Design review of a minibinder against RNA-binding protein S4

The site on RNA-binding protein S4 from Acetobacteraceae posed a problem of charge and shape. It was rich in arginine and lysine, whose long, flexible side chains are well solvated by water, and it lay beside a glycine-rich stretch with few large side chains to grip. A binder had to repay the cost of taking water away from these groups. All structures and binding outcomes described here were computed, and none was measured.

Target sequence, possibly a single domain of the protein: MTAGDAGARDAGPEVGGAEDRDWQRLDKWLWCARVAKTRALCARLVEQGSVRINRQPTDKPHARLRPGDVLTFAVGTRAPVRVWRVRALAGRRGPASEARALYEDLSDPSPPGPFPGATGA

Starting binder, 70 residues in three helices: QSREEYLNELGRIALNIAIRVARKARGTPDEKDAKYFVESVKDSIKDRDLNDLEDLVPLIYGLYIKYLAQ

Co-folded model of the target and the binder:
């Protein structure tokens, strides 16, 4: 069996198709996840060395992020460190509910305070 | 017509606009953002990342309107 098991994208994108990459630029993903207001601010956060992917520090906004990676970061000097697992790559910067679906927050053993509730009715 | 031809054309256009915006934004609060867009377009061209190029265009165009439409 010599069939390509890498899917249609492995044969080359001969037709105008969507990207089939299993990675996304770190700064773009952070922006879609609404970590900061603008994509440039997300890139600045990465360049400051305050982000780790799978415990490895990075200062490259174009670092490759994949589903299942674990991000460790803080936004601002007084913010608690967040530990997020990447659930999915982002298709776009959508509303906050869509952004929350991109990750699982692993660092919430105690609530950050009263919240309107991810489980509110 | 082809993905590669479209990517090359879009990349060339986006890069040209981004560079012109960066020149106009020099010395303004937007200078760092404009330089970031130039580098991001270059990265996306190198990586053949058409989705990112398409996402960058409206962001660059927002700065273009601010600095070249005045």

Each step was made on the running best, initially this starting design.

Step 1 was L56E, in the binder's third helix, where the leucine only grazed target R39. Predicted affinity was about the same, and the mutation was not kept. The glutamate packed against R39 and formed a salt bridge with target R25, but binder D43 lost its own bridge to R25, and binder D47 lost its links to target R21 and R64. The new charge seemed to redistribute interactions with little net gain.

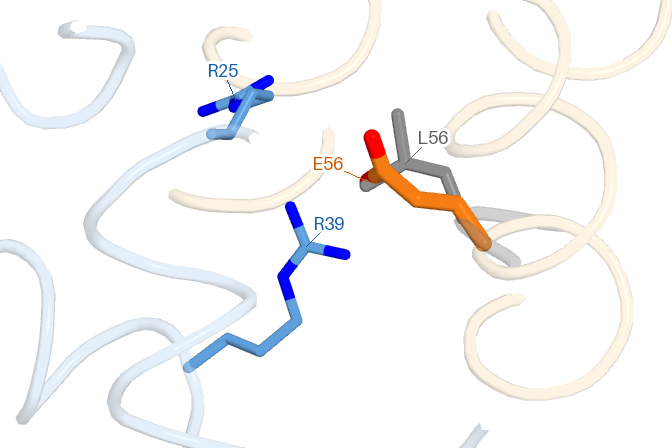
L56E is shown with target R25 and R39, with the old side chain gray, the new one orange and target residues blue. The close-ups each come from a single predicted structure, whose polar contacts are dashed; the text counts only contacts that most of the models share.

Step 2 was D33I + D55W. Binder D33, in the second helix, lay against target A40 and paired with R44, while binder D55, in the third, paired with target K28. Computed affinity worsened, and the pair was dropped. The variant could not be placed reliably on the target. Removing acids that faced basic residues was a plausible cause, though neither mutation was tested alone.

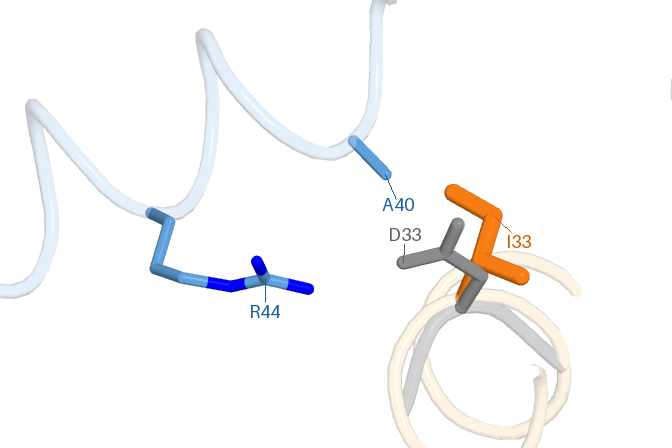
D33I is shown with target A40 and R44, the variant laid onto the earlier design's pose.

Step 3 was D49E, in the loop between the binder's second and third helices, where the aspartate made glancing contact with target R21 and W23. The mutation was predicted to make the binder less potent and was discarded. No dependable binding mode emerged. Since the charge was preserved, side-chain length or the shape of the loop may have mattered.

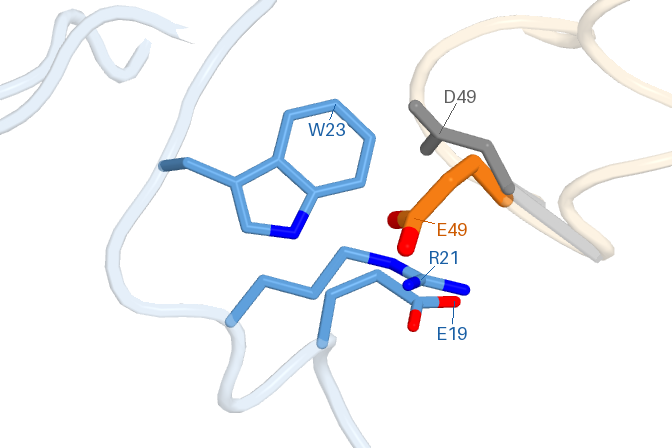
D49E is overlaid on the earlier design's pose, with target E19, R21 and W23.

Step 4 was D52L, replacing a third-helix aspartate that formed salt bridges with target K28 and R39. Put simply, the binder was expected to stick less tightly, so D52 stayed. The modelled complex became uncertain. Leucine is roughly the shape of aspartate but has no charge, which suggested that the carboxylate was what suited these basic partners.

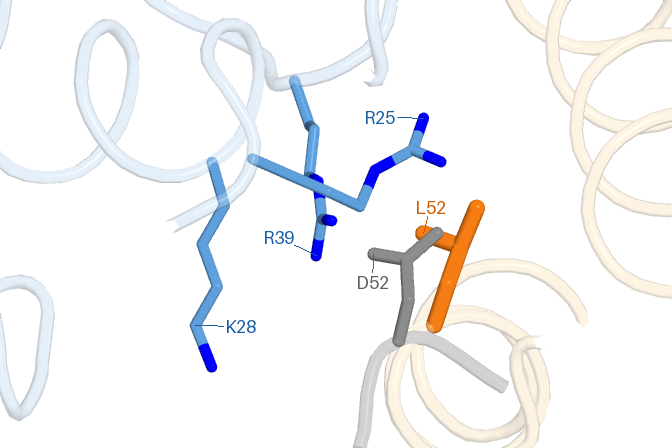
D52L is shown with target R25, K28 and R39.

Step 5, D49A, returned to the loop aspartate at the edge of target R21 and W23. The variant showed reduced predicted binding, had no well-defined placement and was set aside. With both a longer acid and a small neutral residue faring worse, aspartate may have been supporting the turn, as it often does near the start of a helix. Its faint target contacts did not explain the losses.

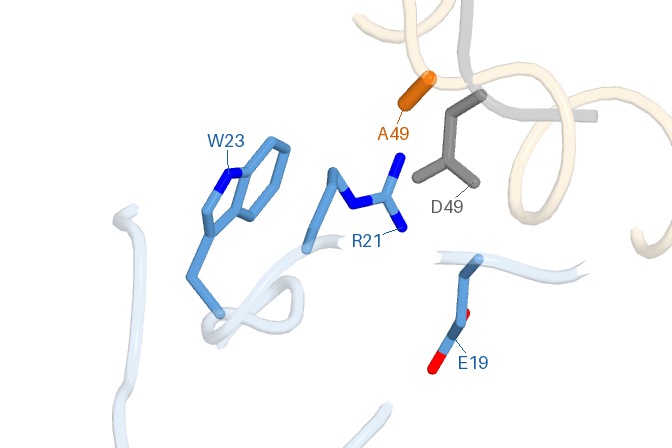
D49A is shown with target E19, R21 and W23.

Step 6 was R48Q + D52Q. Binder R48, in the same loop, had a backbone hydrogen bond with target R21, and binder D52 bridged target K28 and R39. Predicted affinity decreased, and the starting design remained the running best. No trustworthy arrangement was found. Glutamine can hydrogen bond but cannot balance a positive charge, so the result fitted D52L, although R48Q may have contributed.

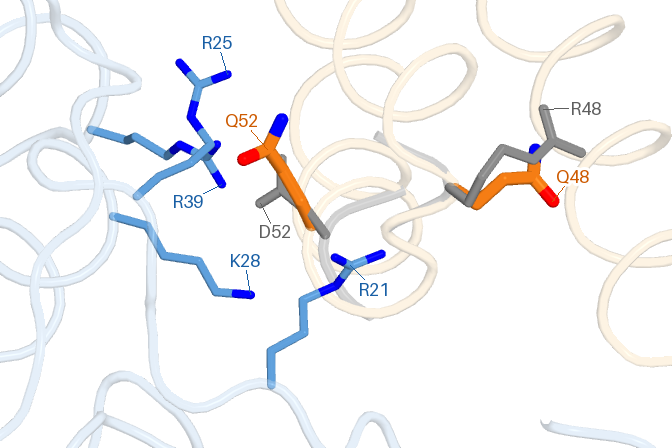
R48Q + D52Q is overlaid on the earlier design's pose, with target R21, R25, K28 and R39.

Step 7 was E4F, at a first-helix position with no lasting target contact. Computed affinity improved, and the variant became the running best. The binder shifted, and F4 settled against target V15. Binder R3 and R48 also packed against that valine, with R3 hydrogen bonding to its backbone. V15 offered a rare nonpolar side chain in the glycine-rich stretch, and covering it probably gave the binder an additional hold.

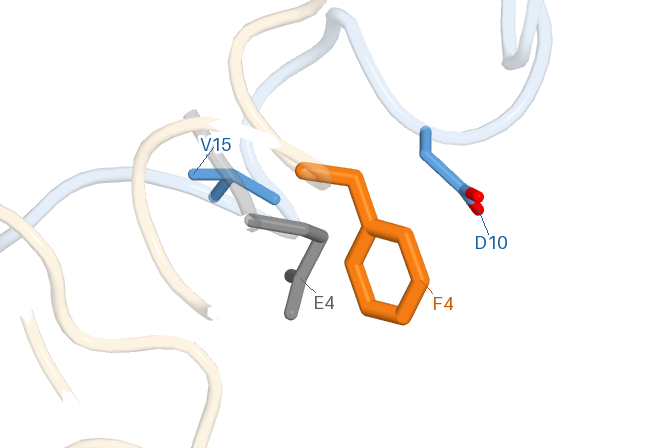
E4F is shown with target D10 and V15.

Step 8 was Y36L, in the second helix. The tyrosine hydrogen bonded to target D27 and R39 and lay across those residues as well as A40 and A43. The binder was predicted to stick far less tightly, and Y36 was retained. The variant had no reliable docked position. Leucine lacks both the hydroxyl and the broad ring, and either loss could have been responsible.

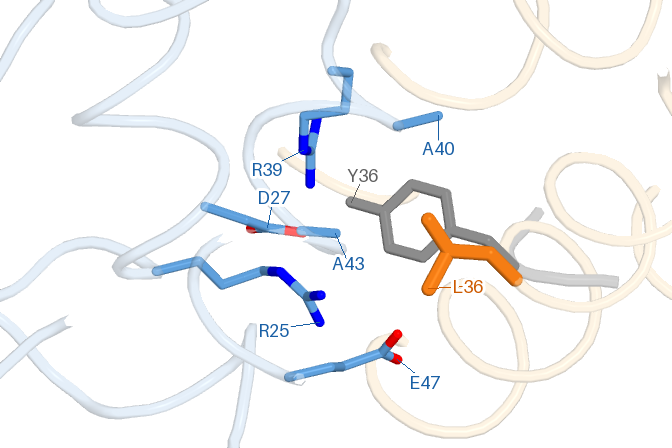
Y36L is shown with target R25, D27, R39, A40, A43 and E47.

Step 9 was L7F, at a first-helix leucine that rested against target V15. The variant showed essentially unchanged predicted binding and was not adopted. Phenylalanine touched the same valine, so in this setting either hydrophobic side chain appeared to serve.

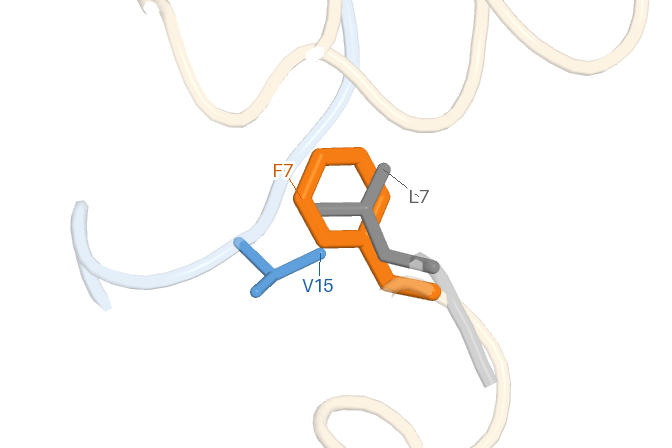
L7F is shown with target V15.

Step 10 was D52N + L59Q, both in the third helix. Binder D52 paired with target K28 and R39, while binder L59 just brushed R39. Predicted affinity fell sharply, and neither mutation was kept. The binding geometry was unresolved. Asparagine preserves the size of aspartate without its charge, again pointing to the carboxylate, but the polar replacement of L59 could have added to the loss.

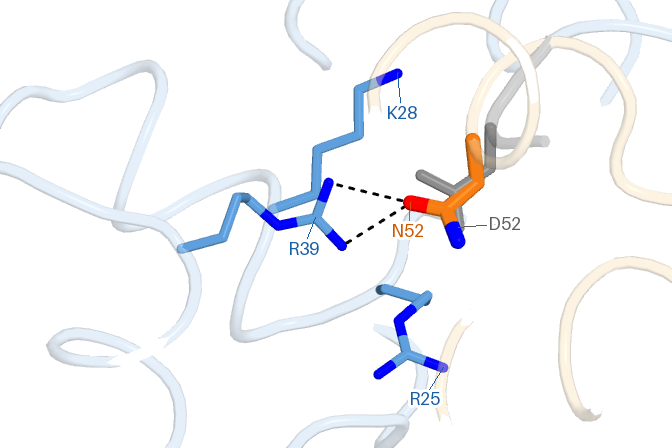
D52N is shown with target R25, K28 and R39.

Step 11 was R3N + D49W. Binder R3 packed against target V15 and hydrogen bonded to its backbone, and binder D49 lightly touched target G16, G17 and R21. Computed affinity worsened greatly, and the pair was rejected. No convincing complex was obtained. Asparagine may have been too short to reach V15, and tryptophan may have disturbed the loop, but the effects could not be separated.

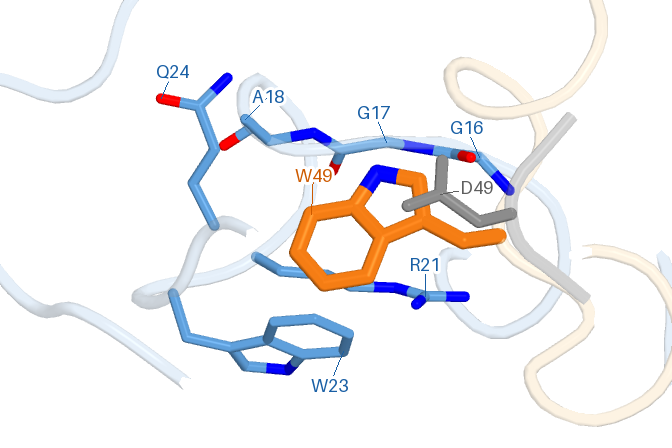
D49W is overlaid on the earlier design's pose, with target G16, G17, A18, R21, W23 and Q24.

Step 12 was S44A, at a second-helix serine with no persistent target contact. The mutation was predicted to make the binder more potent, and it joined E4F in the running best. The alanine made no steady contact either, but the binder moved. Binder R3 paired with target E19, binder D49 met target A18, and binder L59 packed against target W31. Binder R48 and L50 lost backbone hydrogen bonds to target G16, and L50 left target V15. Alanine favors helices more than serine does, so the benefit may have been indirect.

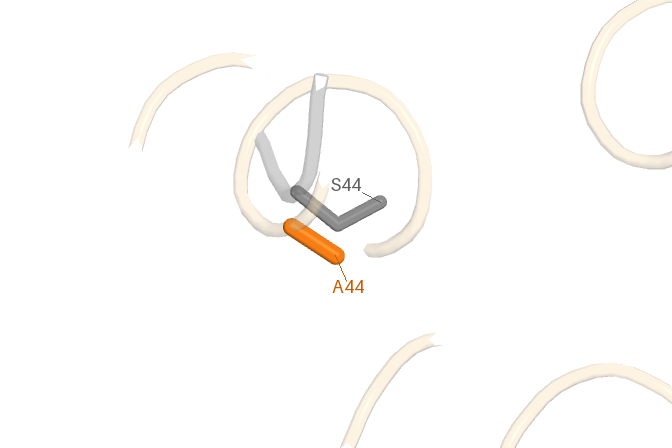
S44A is shown with no target residue near enough to be drawn.

Step 13 was L7F + A18M, both in the binder's first helix. L7 by then only skimmed target V15, and binder A18 had no stable target contact. The binder was expected to stick more tightly, and both mutations were carried forward. F7 packed against V15, while M18 made no steady contact. The backbones of binder R48, L50 and N51 hydrogen bonded to that of target G16, although the bridge to target E19 and the packing of binder D33 and D49 were lost. The larger ring may have closed a gap that was absent in step 9, but a contribution from M18 could not be excluded.

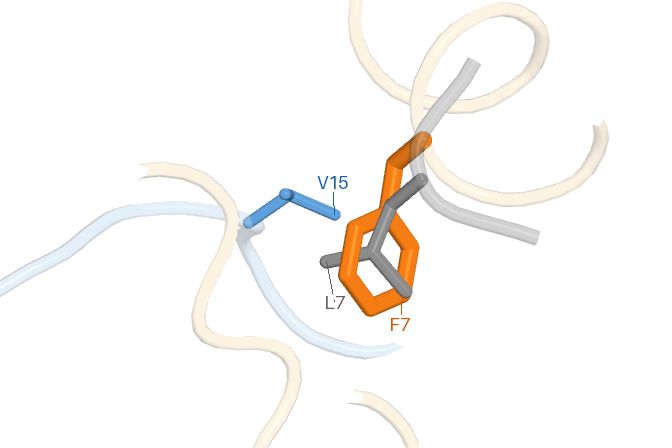
L7F is shown beside target V15.

Step 14 was D52Y + L59E. Binder D52 still bridged target K28 and R39, and binder L59 lay against target W31 and R39. The variant showed greatly reduced predicted binding and was dropped. Its position on the target was uncertain. An acid at 59 evidently did not make up for removing the one at 52, and it may also have spoiled nonpolar packing against the tryptophan.

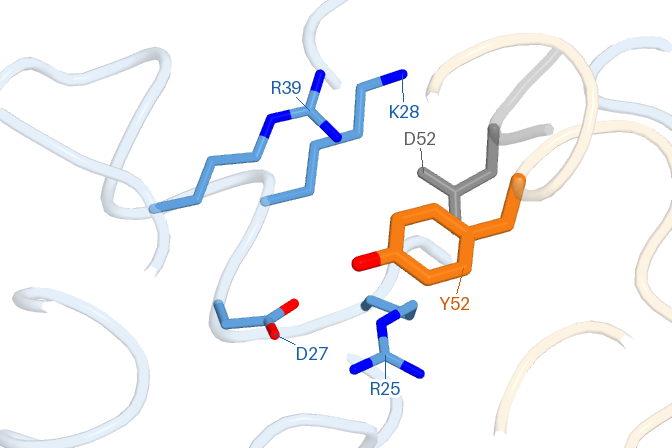
D52Y is shown with target R25, D27, K28 and R39.

Step 15 was Y6H + N51K. Binder Y6, in the first helix, had no regular target contact, while binder N51, early in the third, shared a backbone hydrogen bond with target G16 and packed against G17. Predicted affinity increased, and both mutations entered the running best. H6 likewise made no steady contact. K51 exchanged the glycine contacts for a hydrogen bond to the backbone of target G91, and binder D55 gained packing against target K28. Lysine's reach offered a likely explanation, though the pair was only tested together.

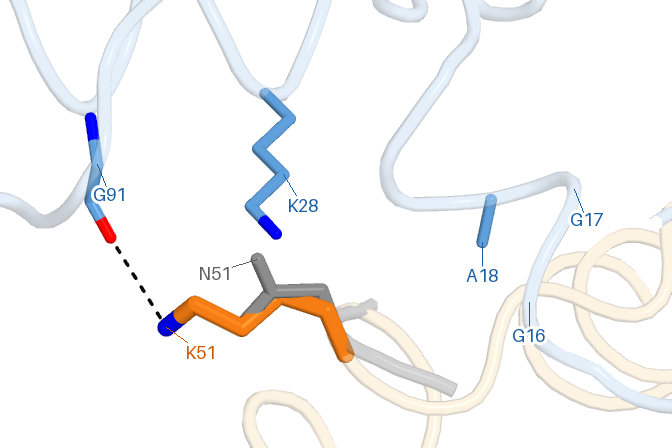
N51K is shown with target G16, G17, A18, K28 and G91.

Step 16 was D47N + K51D. Binder D47, at the end of the second helix, had a backbone hydrogen bond with target R21 and rested on W23, and binder K51 reached target G91. Computed affinity worsened, and the pair was not kept. N47 preserved the old contacts and added a hydrogen bond to target R64. D51 lost G91 and lay against target G17, while binder F4 regained contact with target V15. Losing the G91 bond, or the negative charge at 47, may have outweighed these gains.

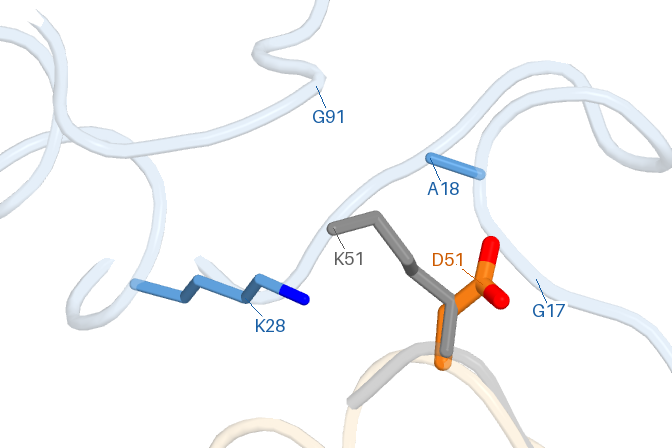
K51D is shown with target G17, A18, K28 and G91.

The best design overall came from step 15. It carried E4F + Y6H + L7F + A18M + S44A + N51K and was predicted to bind far better than the start, with a confidently modelled interface.

Final sequence: QSRFEHFNELGRIALNIMIRVARKARGTPDEKDAKYFVESVKDAIKDRDLKDLEDLVPLIYGLYIKYLAQ

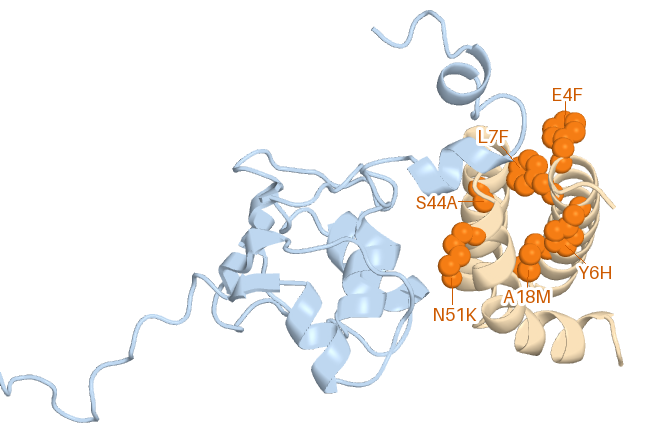
The whole final complex is shown with the target pale blue, the binder pale orange and the side chains that differ from the start as orange spheres.

Taken together, the predictions favored a binder that met the target's basic residues with well-placed acids: D52 against target K28 and R39, D55 against K28, D33 against R44 and D43 against R25. The evidence was strongest for D52, since every variant with a neutral residue there fared worse. They also favored tyrosine at binder position 36, combining hydrogen bonds to target D27 and R39 with packing across A40 and A43.

Around that polar center, the predictions favored nonpolar cover for target V15, supplied in the final model by binder F7, L50 and R3, and the best design placed binder L59 against target W31. Phenylalanine at binder position 4 helped when introduced, although its V15 contact did not persist in the final model. Alanine was preferred to serine at 44, and a lysine at 51 reaching target G91 belonged to a favorable pair. The changes to avoid, by these predictions, were neutralizing binder D52, reducing Y36 to leucine, making D33 and D55 hydrophobic together, and replacing the loop residue D49, however little it appeared to touch the target.